Designing a minibinder for a bacterial 2'-5' RNA ligase superfamily protein

A site lined with arginine, lysine and histidine poses a chemical problem: its polar groups are already comfortable in water, and a binder has to compensate for the water it displaces. The site considered here belongs to a bacterial protein of the 2'-5' RNA ligase superfamily, and the binder is a helical miniprotein of 81 residues. All structures and binding outcomes are computer predictions, with nothing measured at the bench.

The target sequence is: MDPLVVTAVLDEPAQSRLNTLRRRHFPPERNHLDAHVTLFHALPGEHETPVAAALTDAVRREPPEAVVCDPRLLGRGVAFRVDAPGLLALRADLARAFGPWLTRQDRGKRELHVTVQNKVQPEQARDLHAALSGDPPERTAVVALGLWRYRGGPWEPVATFPFAP

The starting binder sequence is: SFFGFDESKFDEDQKELFDFFKSFARRFLRAVREGRSTEDYSEDSLVEALDEIADDSPYRLNKLINEMLDAYHELEKEALR

In the starting model, the binder's helix 1 reaches target R30, R76 and K119. Helix 2 and the following loop run past target H41, K109, H113 and N118, while helix 3 lies along target T103, R104 and Q105. Each design makes one mutation in the parent sequence, meaning the best binder so far.

What is the expected effect of N to D at position 66? Essentially no change in binding is expected. On helix 3, either residue rests against target T103 and hydrogen bonds to the backbone of R104 and Q105. The similar shape appears to do the same job, with no evident benefit from the charge. The parent sequence keeps N66.

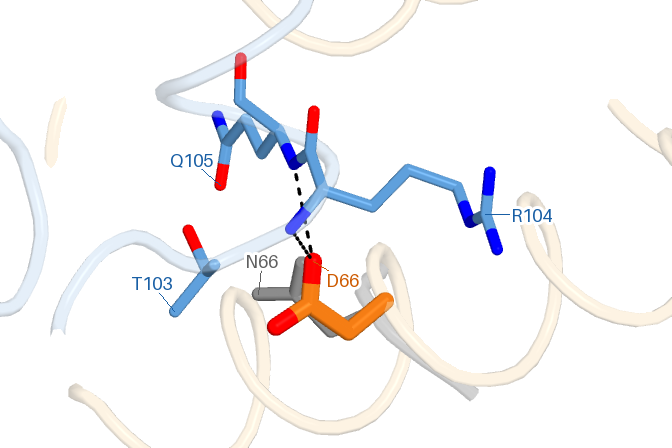
N to D at binder position 66, with the old side chain in gray, the new one in orange, and target T103, R104 and Q105 in blue. Only one of the repeated predictions is pictured each time, with dashes for its possible hydrogen bonds; a bond that most other predictions lack is treated as absent in the text.

Should D to A at position 51 be adopted or avoided? Avoided, since predicted binding drops sharply. D51, on helix 2, hydrogen bonds to target H41 and H113 and forms a salt bridge with K109. A methyl group can do none of this, which suggests that an anchor has been removed. The variant cannot be placed reliably on the target, so its contacts are unknown.

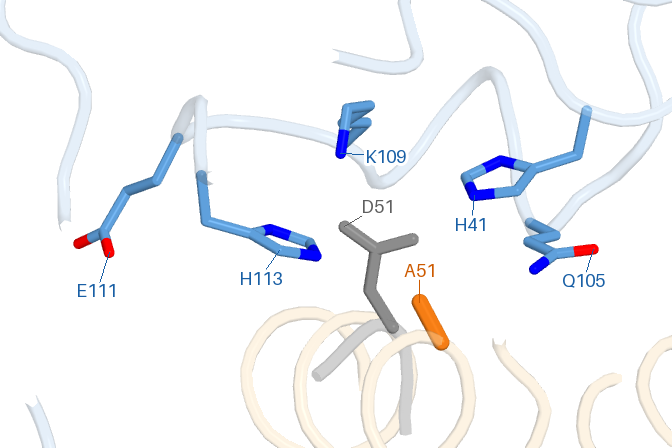
D to A at binder position 51, with target H41, Q105, K109, E111 and H113.

Is complex formation favoured or disfavoured by N to L at position 66? It is predicted to be disfavoured. Leucine still touches target T103 but cannot hydrogen bond to the backbone of R104 and Q105, and binder N62 also loses its bond to Q105. Since aspartate is tolerated, the position seems to need a small polar group. N66 stays.

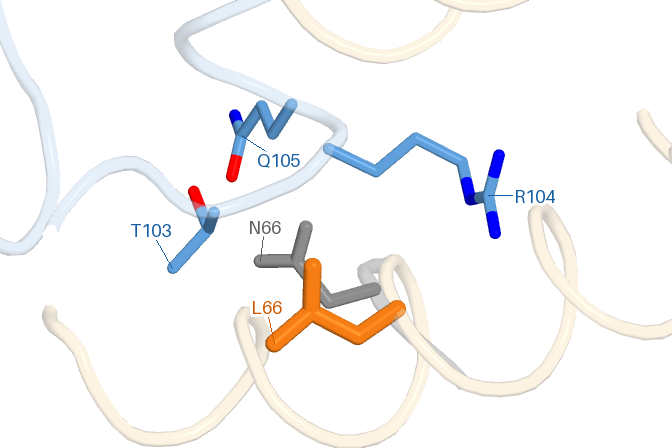
N to L at binder position 66, beside target T103, R104 and Q105.

Is the design with L to E at position 61 a stronger binder than the parent sequence? Yes, it is predicted to be much stronger. The leucine, on helix 3, has no consistent contact with the target, and the glutamate only grazes target K119. Elsewhere, binder D51 gains a hydrogen bond to target Q105, while binder N62 loses one to target Y150. These small changes hardly explain so large a gain, though an added negative charge near a basic surface plausibly helps. This design becomes the parent sequence.

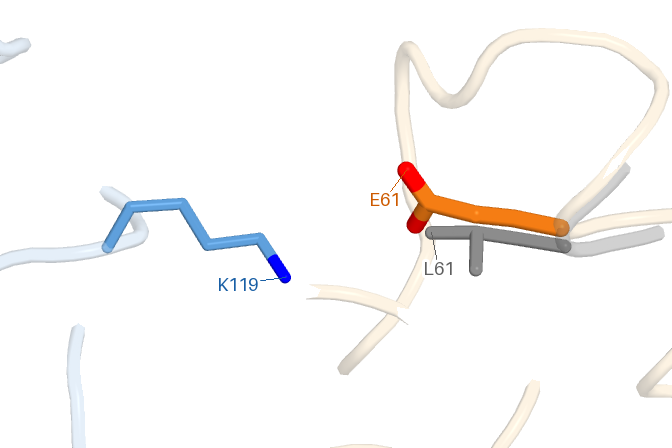
L to E at binder position 61, with target K119.

Will the target be bound more or less tightly after D to E at position 13? Less tightly, according to the prediction. D13, on helix 1, forms salt bridges with target R30 and K119. Glutamate keeps the bridge to R30 but merely lies against K119, and binder N66 loses its hydrogen bond to the backbone of target R104. The extra carbon may put the charge out of position, and D13 is retained.

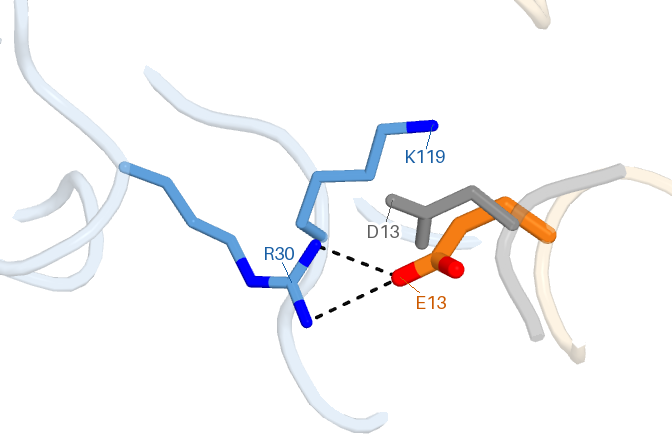
D to E at binder position 13, with target R30 and K119.

What would D to E at position 70 do to the strength of binding, if anything? Probably nothing, as the computed result is about the same. Either acid forms a salt bridge from helix 3 to target R104, whose long, flexible side chain can presumably adjust to the difference in reach. The mutation is not carried forward.

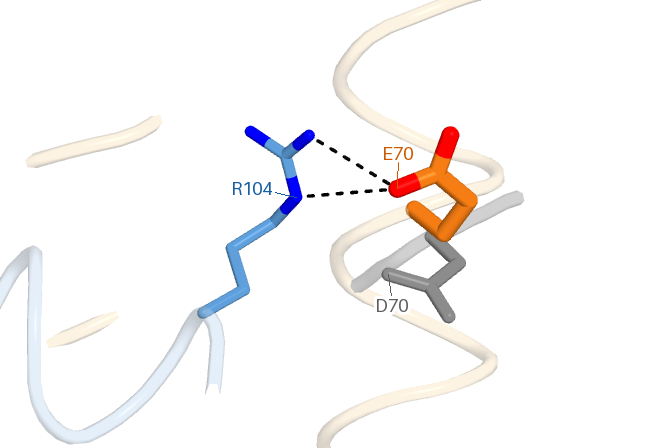
D to E at binder position 70, with target R104.

What effect is expected from D to L at position 13? It is expected to diminish binding greatly. The salt bridges to target R30 and K119 give way to a faint touch on K119, and nearby binder E16 loses its bridge to target R76. Removing the charge thus appears to cost more than shifting it. The parent sequence is unchanged.

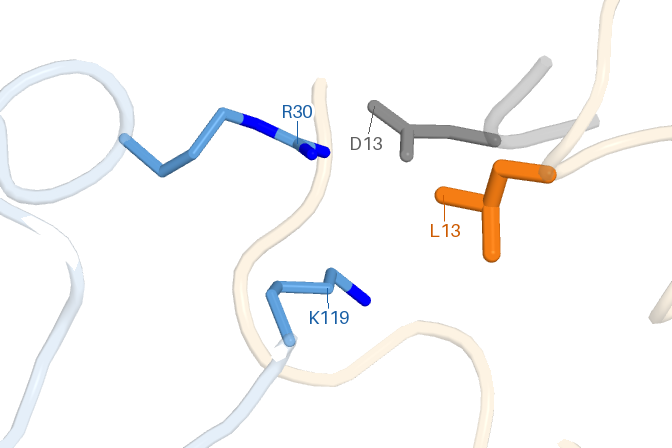
D to L at binder position 13, with target R30 and K119.

Should N to M at position 62 be adopted or avoided? Avoided, because modelled binding falls. This helix 3 residue trades a hydrogen bond to target Q105 for packing against target H41. With a long, flexible methionine, the new contact apparently does not repay what is lost.

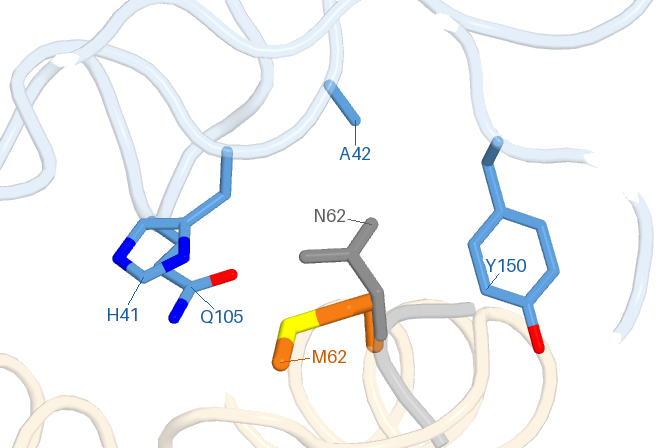
N to M at binder position 62, with target H41, A42, Q105 and Y150.

Does D to N at position 51 favour or disfavour the complex? The prediction is that it disfavours it. In the current parent sequence, D51 hydrogen bonds to target H41 and Q105 and pairs with the charge of K109. Asparagine keeps only the bond to Q105, and new hydrogen bonds from binder N62 to target Y150 and binder N66 to target Q105 do not make up the difference. The side chains are nearly the same size, so the carboxylate itself seems to matter. D51 stays.

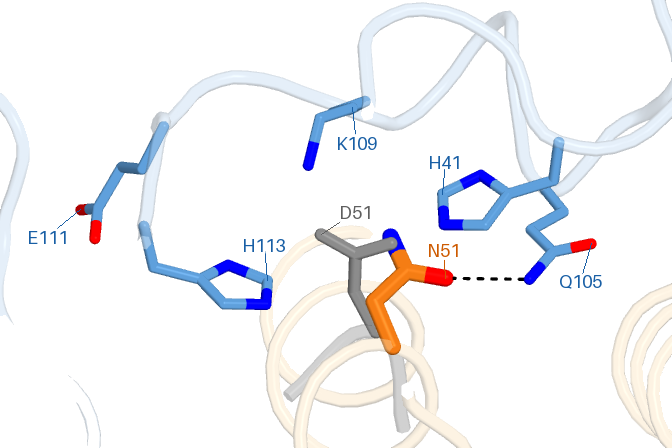
D to N at binder position 51, with target H41, Q105, K109, E111 and H113.

Does I to L at position 53 give a stronger binder than the parent sequence? No, the two are predicted to be about equivalent. This helix 2 position makes a backbone hydrogen bond with target N118, and rearranging the side chain leaves it intact. I53 is kept.

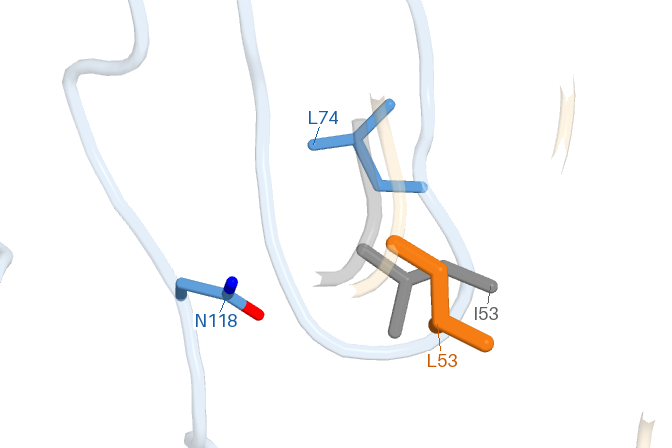
I to L at binder position 53, with target L74 and N118.

Will the target be held more or less tightly after P to D at position 58? About equally tightly, in the model. Both residues only brush target Y150, but contacts around this binder loop shift. Binder A54 gains a backbone hydrogen bond to target N118, and binder D56 gains a hydrogen bond to target T38 and a backbone one to Y150. In exchange, D56 loses its salt bridge to target R22, and binder D55 lets go of target T115. Gains and losses seem to cancel, and P58 remains.

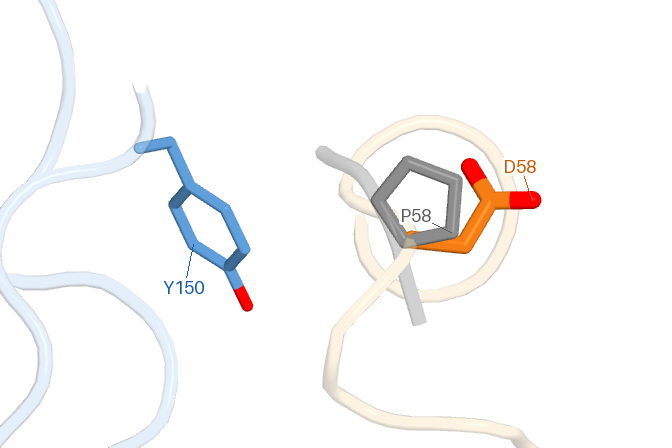
P to D at binder position 58, with target Y150.

What might D to Y at position 51 do to binding strength? It is predicted to weaken it severely. Tyrosine removes the carboxylate that engages target H41, Q105 and K109, and its ring may be too bulky for the space. Crowding is only an inference, because no dependable bound structure emerges. The design is set aside.

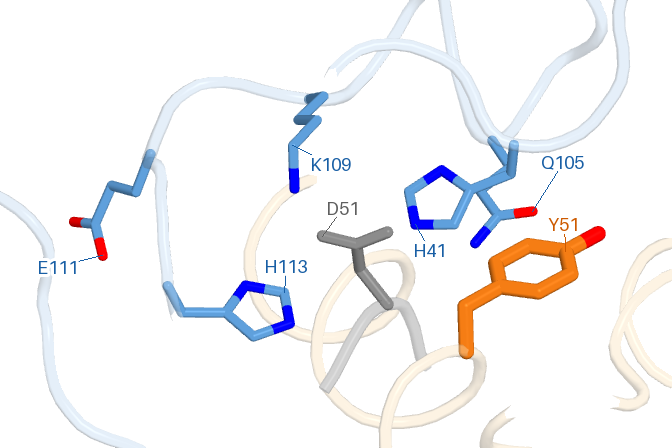
D to Y at binder position 51, with target H41, Q105, K109, E111 and H113.

What is the expected effect of I to K at position 53? No appreciable effect on binding is expected. The backbone hydrogen bond to target N118 survives even a switch from a hydrophobic side chain to a positive one, which suggests that the side chain contributes little. The parent sequence again keeps I53.

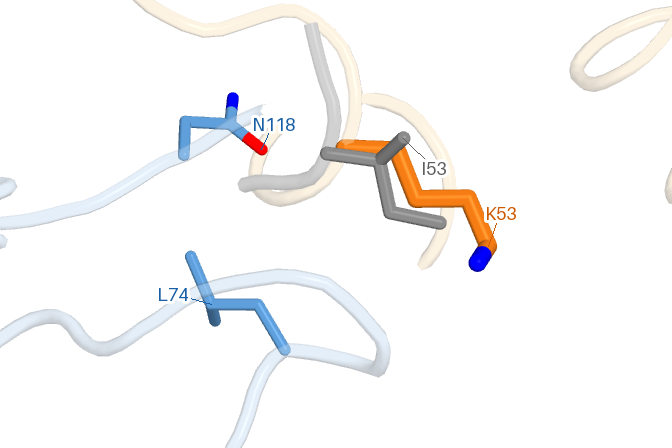
I to K at binder position 53, with target L74 and N118.

Should L to F at position 69 be adopted or avoided? Avoided, as computed binding falls a long way. Both residues pack from helix 3 against target R104 and Q105, but with phenylalanine, binder I65, a turn away, loses contact with Q105. The larger, rigid ring may keep the helix from settling closely.

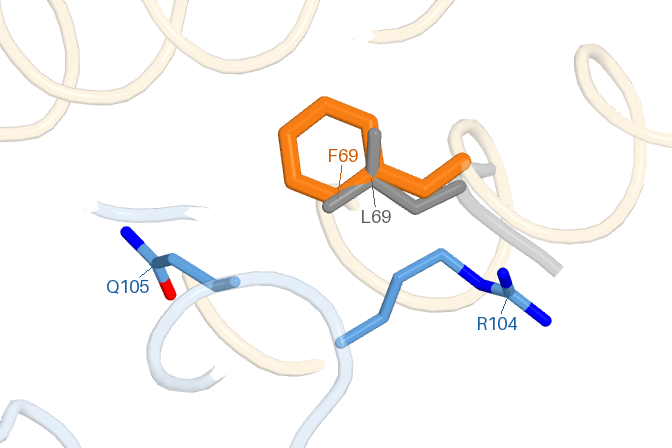
L to F at binder position 69, with target R104 and Q105.

Is complex formation favoured or disfavoured by N to I at position 62? It is predicted to be favoured. Isoleucine gives up the hydrogen bond to target Q105 and rests against H41, while binder D55 gains a hydrogen bond to target T38. Methionine makes the same local trade and fares worse, so touching H41 cannot be the whole explanation. A compact, branched side chain may fit better and lose less freedom on binding. The mutation is carried forward.

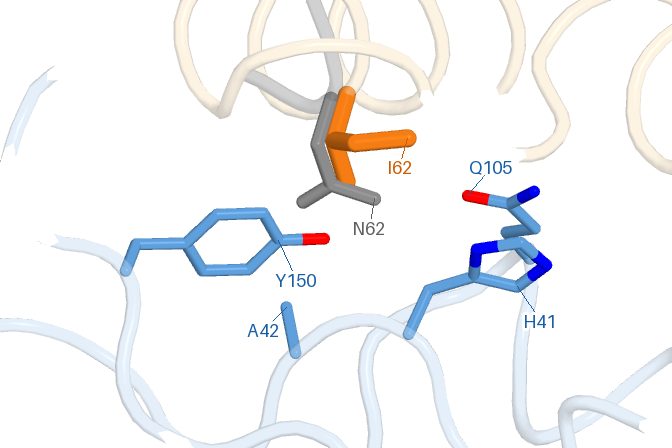
N to I at binder position 62, with target H41, A42, Q105 and Y150.

The best design overall combines L to E at position 61 with N to I at position 62. It is predicted to bind far better than the starting binder, and its interface is modelled with confidence. In this complex, binder E61 forms a salt bridge with target K119, while binder D13 bridges to target R30 and simply packs against K119.

The final binder sequence is: SFFGFDESKFDEDQKELFDFFKSFARRFLRAVREGRSTEDYSEDSLVEALDEIADDSPYREIKLINEMLDAYHELEKEALR

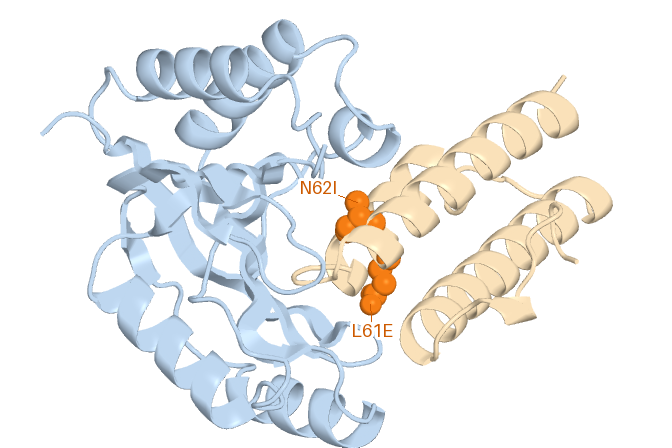
The whole final complex, with the target in pale blue, the binder in pale orange, and the side chains that differ from the start as orange spheres.

For this target, the predictions favour well-placed acids facing the basic residues. On the binder, that means aspartate at position 51, against target H41, Q105 and K109, aspartate at position 13, against target R30, and glutamate at position 61, near target K119. Binder E16, E43, E48, E52 and D56 also form salt bridges, although no mutation tests their importance.

Along helix 3, the predictions favour a close fit: isoleucine at position 62, a small hydrogen-bonding residue such as asparagine or aspartate at 66, and leucine at 69. Position 70 accepts either acid, and positions 53 and 58 tolerate the substitutions tried. The changes to avoid are removing the charge at 13 or 51, lengthening the acid at 13, and placing methionine at 62, leucine at 66 or a phenylalanine ring at 69.